Engineer: The target is an HPt domain-containing protein from Bacteroidota: MVDRNNFRETYQIFDQDVIIEIINIYIDEYPEKLEKLARNIQERDLKSLRFNVHNLKGVLSNFSAPEAFEMIRNFEKMVVDLLEGNIQDLDETVFENQLSEIKTAVIKVGEELKTIKQEMEKGEFNFHPNG
The starting nanobody, numbered sequentially along the chain, is: QVQLQESGGGLVQAGGSLRLSCAASGHTSDLGAAGWFRQAPGKEREFVGAIILRFGAASYADSVKDRFTISRDNAKNTVYLEMNNLKPEDTAVYYCAALRPVYTSSGGTKFKTYWGQGTQVTVSS

Analyst: All structures and effects here come from a prediction model, so real binding may differ.

Engineer: What does tyrosine in place of the binder's Ala50 do?

Analyst: Predicted binding is greatly reduced, with no reliable pose. Ala50, in CDR2, rests against target Phe14, probably leaving no room for a ring.

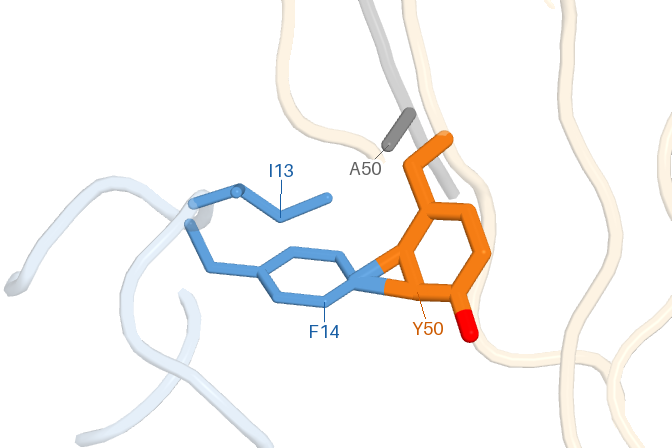
Tyrosine (orange) in place of Ala50 (gray), with target Ile13 and Phe14 (blue). Dashes in these pictures mark polar contacts in a single prediction; some don't hold up in repeat predictions, and the text doesn't count them.

Engineer: And valine in place of Gly32, in CDR1?

Analyst: The modelled interaction gets stronger. Glycine only grazes target Asn62, while valine also brushes Thr10, Tyr11 and Ser61, perhaps filling a small gap. This becomes the working design.

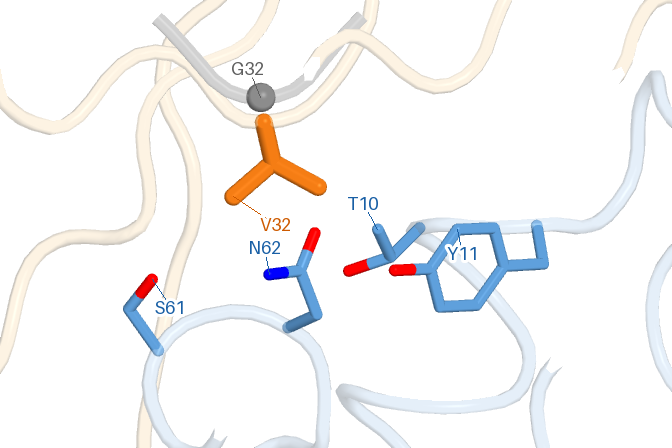
Valine in place of Gly32, with target Thr10, Tyr11, Ser61 and Asn62.

Engineer: Glycine in place of Ser106, in CDR3?

Analyst: Predicted binding is essentially unchanged, so serine stays. Neither residue contacts the target steadily, and losing a backbone hydrogen bond from binder Thr109 to target Asn6 seems to cost little.

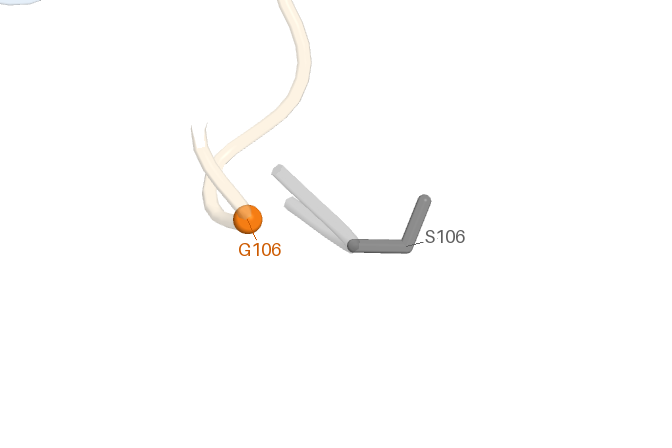
Glycine in place of Ser106, the old binder overlaid on the new pose, with no target residue nearby.

Engineer: What about tryptophan in place of Ile52 and glutamine in place of Thr109?

Analyst: The pair is predicted to destabilize the complex severely, leaving its arrangement uncertain. Ile52 nestles among target Tyr11, Phe14 and Ile22, where tryptophan may be too bulky. Thr109's backbone bonds to target Asp3 and Asn6 could also suffer. Neither mutation is kept.

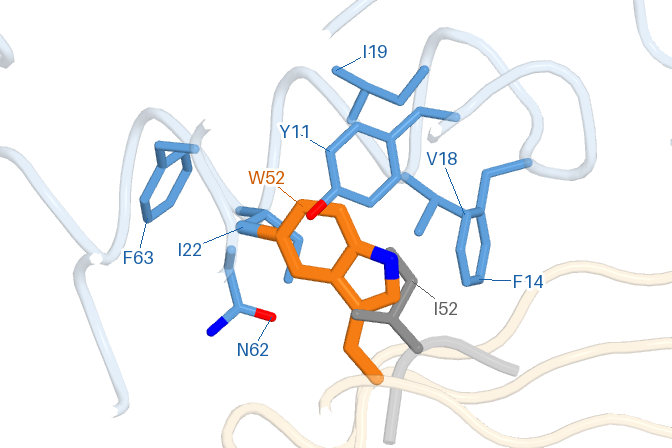
Tryptophan in place of Ile52, with target residues including Tyr11, Phe14 and Ile22.

Engineer: Alanine in place of Phe55, in CDR2?

Analyst: The modelled interaction gets far weaker, with no dependable pose. The ring lies against target Ile22, Ile25, Asn62 and Phe63, a largely hydrophobic patch that a methyl group presumably cannot cover. Phenylalanine stays.

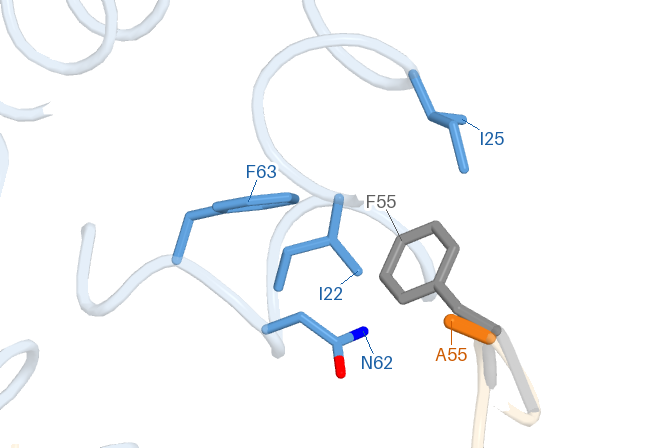
Alanine in place of Phe55, overlaid on the earlier pose, with target Ile22, Ile25, Asn62 and Phe63.

Engineer: Arginine in place of Ser59, with glutamate in place of Gly108?

Analyst: Predicted binding falls sharply, the pose is unresolved, and both are discarded. Ser59 sits against target Phe14 and Asp15 and hydrogen-bonds to the latter's backbone, a fit arginine may crowd. Gly108 skims target Asp3, which could repel glutamate.

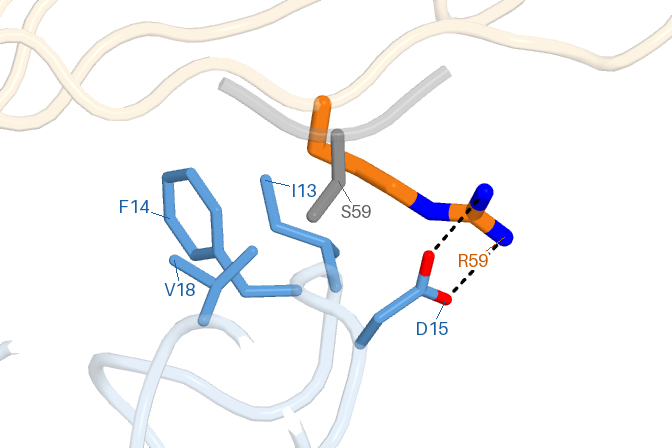
Arginine in place of Ser59, with target Ile13, Phe14, Asp15 and Val18.

Engineer: Take methionine in place of Ala33, glycine in place of Arg54, phenylalanine in place of Leu99 and valine in place of Phe111.

Analyst: Predicted binding is reduced, so the working design stands. Met33 adds target Thr10 to its Phe14 contact, and Val111 settles against Thr10, which position 99 stops touching. Gly54 forfeits arginine's hydrogen bonds to target Asn55 and the Gly58 backbone, plus its packing against Gly58 and Val59. That loss is a plausible cause, though not isolated.

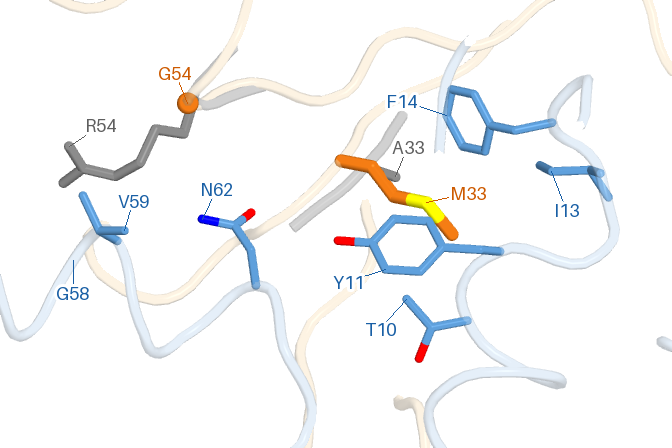
Glycine in place of Arg54 and methionine in place of Ala33, with target residues including Thr10, Phe14, Gly58 and Val59.

Engineer: Isoleucine in place of Arg54, with alanine in place of Phe55?

Analyst: This variant is predicted to destabilize the complex greatly and is dropped, lacking a credible pose. Isoleucine cannot make arginine's side-chain hydrogen bonds, but Ala55 alone does comparable damage, so we learn little about position 54.

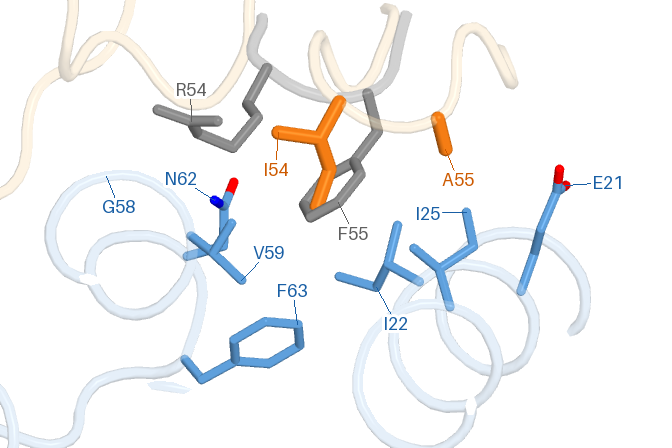
Isoleucine in place of Arg54 and alanine in place of Phe55, with target residues including Ile22, Ile25, Val59 and Phe63.

Engineer: Tyrosine in place of Ile51, with methionine in place of Arg54?

Analyst: The modelled interaction gets much weaker, and neither is retained. Methionine still lies against target Gly58 and Val59 but loses the hydrogen bonds, suggesting that packing alone is insufficient. Tyr51 grazes target Phe14 as isoleucine does, though its bulk might disturb CDR2.

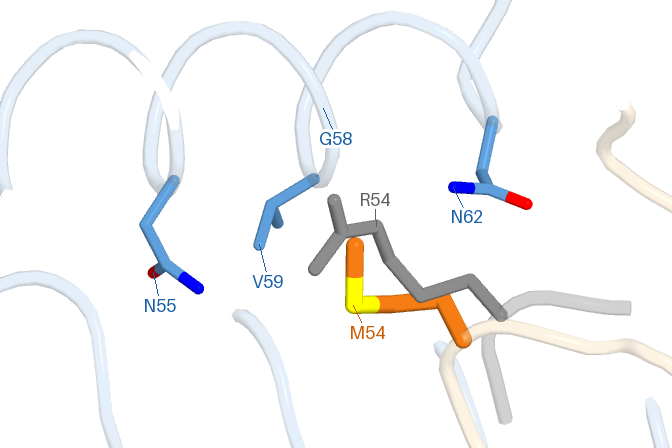
Methionine in place of Arg54, with target Asn55, Gly58, Val59 and Asn62.

Engineer: Consider isoleucine in place of Val32, isoleucine in place of Arg54, valine in place of Ser59 and phenylalanine in place of Tyr103.

Analyst: Predicted binding is heavily reduced, with no trustworthy pose, so none carries forward. Removing the polar groups that Arg54 and Ser59 offer the target may matter most. Val32 makes only light contacts and Tyr103 rests on target Pro66, but the effects cannot be separated.

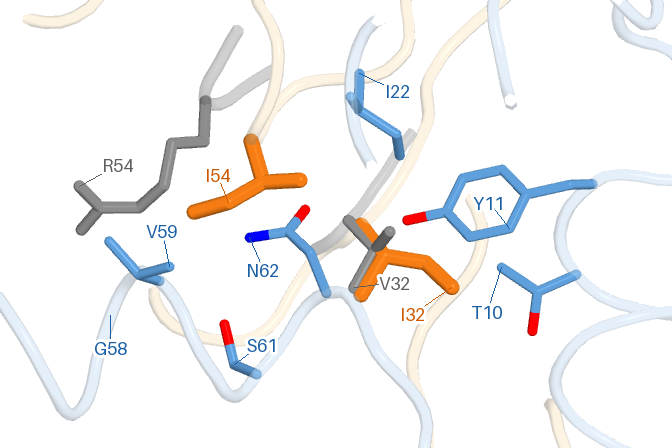
Isoleucine in place of both Arg54 and Val32, overlaid on the earlier pose, with target residues including Tyr11, Gly58, Val59 and Asn62.

Engineer: How about leucine in place of Ala57, histidine in place of Leu99, glycine in place of Ser106 and serine in place of Gly108?

Analyst: Together they are predicted to stabilize the complex, and all join the working design. Leu57 presses against target Glu21, which alanine only brushes. His99 hydrogen-bonds to target Thr10, as leucine's side chain cannot. These gains may outweigh the loss of binder Thr109's backbone bond to target Asn6. Positions 106 and 108 make no lasting contact.

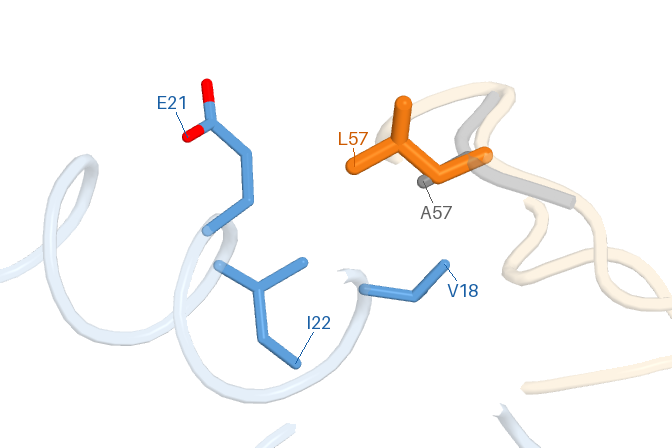
Leucine in place of Ala57, with target Val18, Glu21 and Ile22.

Engineer: Leucine in place of Ile51, with phenylalanine in place of Tyr103?

Analyst: The modelled interaction holds about level, and the working design stays. Leu51 still grazes target Phe14. Phe103 loses target Ser64 but keeps Pro66 and Phe69, so the ring seems more important than the hydroxyl here.

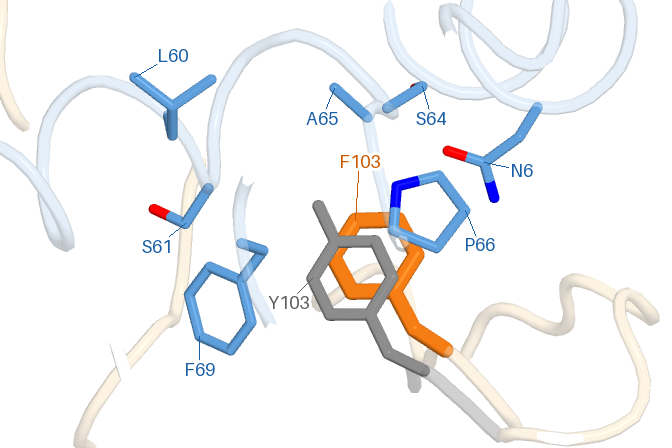
Phenylalanine in place of Tyr103, with target residues including Ser64, Pro66 and Phe69.

Engineer: Asparagine in place of Asp30, with glutamine in place of Pro101?

Analyst: Predicted binding is improved, and both are adopted. Proline only skims target Asn6 and Ser61, whereas glutamine's amide hydrogen-bonds to Asn6 and Thr10, a likely contribution. Asn30 touches target Ser61 and Phe69 lightly. Binder Tyr103 gains packing against target Ser61 and a backbone bond to Arg73, while binder Thr109 leaves target Asp3.

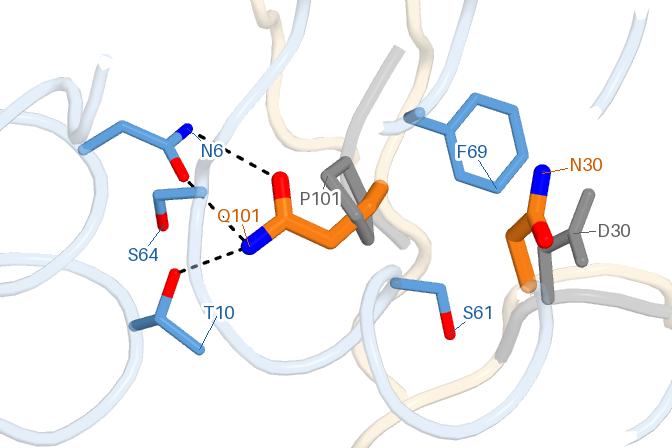
Glutamine in place of Pro101 and asparagine in place of Asp30, with target residues including Asn6, Thr10, Ser61 and Phe69.

Engineer: Asparagine in place of Leu57, with leucine in place of Ser59?

Analyst: The modelled interaction gets far weaker, no clear pose emerges, and both are rejected. Asparagine may lose leucine's fit against target Glu21, while Leu59 lacks a hydroxyl to offer the backbone of target Asp15.

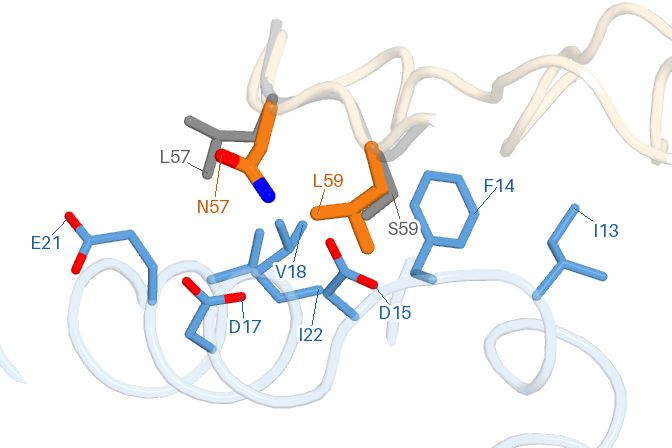
Leucine in place of Ser59 and asparagine in place of Leu57, overlaid on the earlier pose, with target residues including Phe14, Asp15 and Glu21.

Engineer: Leucine in place of Val32, with aspartate in place of Phe55?

Analyst: Predicted binding drops steeply, so neither stays. Leu32 adds packing against target Thr10 and Tyr11. Asp55 keeps target Ile22 and hydrogen-bonds to Asn62 but abandons Ile25 and Phe63, and charge probably suits this greasy patch poorly. In CDR3, Thr109 gains a bond to target Asn6, but Gln101 loses its own, and Tyr103 releases target Ser61 and Arg73.

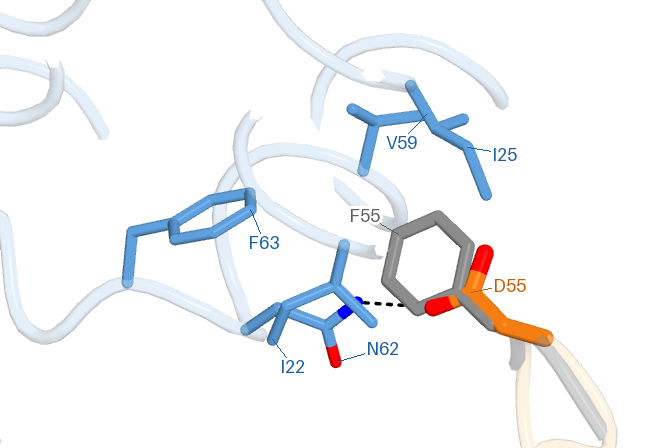
Aspartate in place of Phe55, with target Ile22, Ile25, Val59, Asn62 and Phe63.

Engineer: Tyrosine in place of Ser105, with leucine in place of Phe111?

Analyst: The pair is predicted to stabilize the complex and enters the working design. The contacts do not explain why: position 105 still grazes target Glu70, and position 111 still lies against target Glu9 and Thr10.

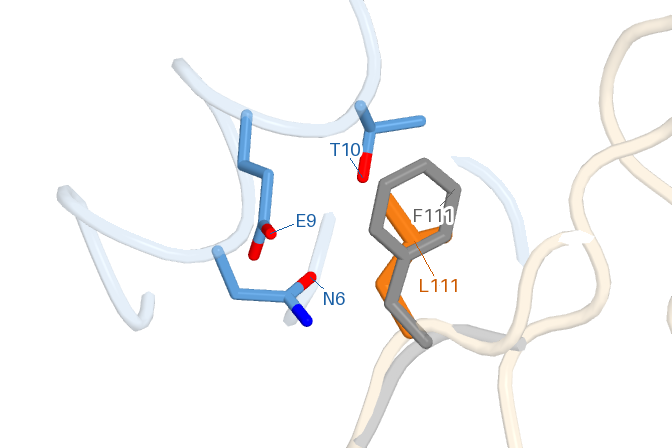
Leucine in place of Phe111, with target Asn6, Glu9 and Thr10.

Engineer: And leucine in place of Tyr105?

Analyst: Predicted binding is about the same, so tyrosine remains. A faint contact with target Glu70 gives way to one with Arg73, suggesting a tolerant edge position.

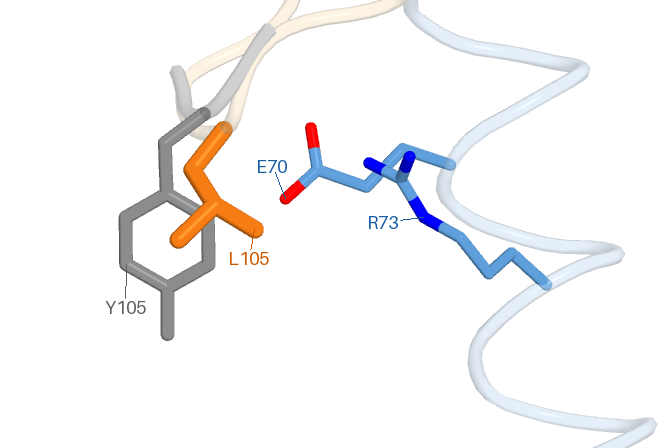
Leucine in place of Tyr105, with target Glu70 and Arg73.

Engineer: Which design comes out best?

Analyst: The working design with Asn30, Val32, Leu57, His99, Gln101, Tyr105, Gly106, Ser108 and Leu111. Its modelled interaction is far stronger than the starting nanobody's, with a confidently predicted interface: QVQLQESGGGLVQAGGSLRLSCAASGHTSNLVAAGWFRQAPGKEREFVGAIILRFGLASYADSVKDRFTISRDNAKNTVYLEMNNLKPEDTAVYYCAAHRQVYTYGGSTKLKTYWGQGTQVTVSS

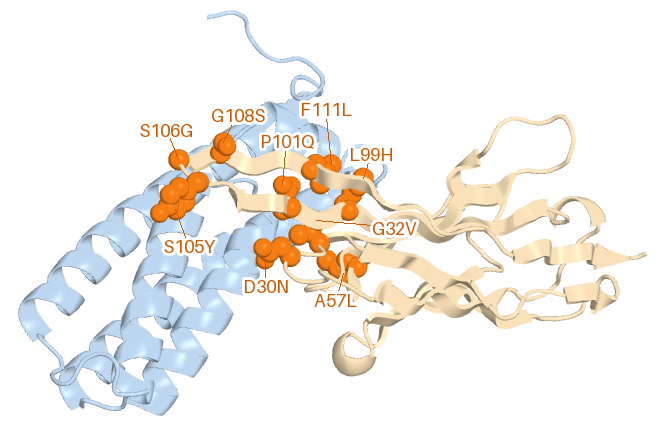
The final complex, target pale blue and binder pale orange, with side chains that differ from the start as orange spheres.

Engineer: What does this target want from a binder?

Analyst: The predictions favor a hydrophobic CDR2 core, with Phe55 covering target Ile22, Ile25 and Phe63, and compact Ala50 and Ile52 against target Phe14. Valine suits binder position 32.

Evidence from combined mutations is less direct. It favors binder Arg54 bonding to target Asn55 and Gly58, Ser59 bonding to target Asp15, and Leu57 against target Glu21. In CDR3, it favors polar His99 and Gln101 facing target Thr10 and Asn6, and an aromatic residue at 103 against target Pro66 and Phe69.

The predictions argue against a large ring at binder position 50 or a tiny side chain at 55. More tentatively, avoid extra bulk at 52, charge at 55, and replacing Arg54 or Ser59.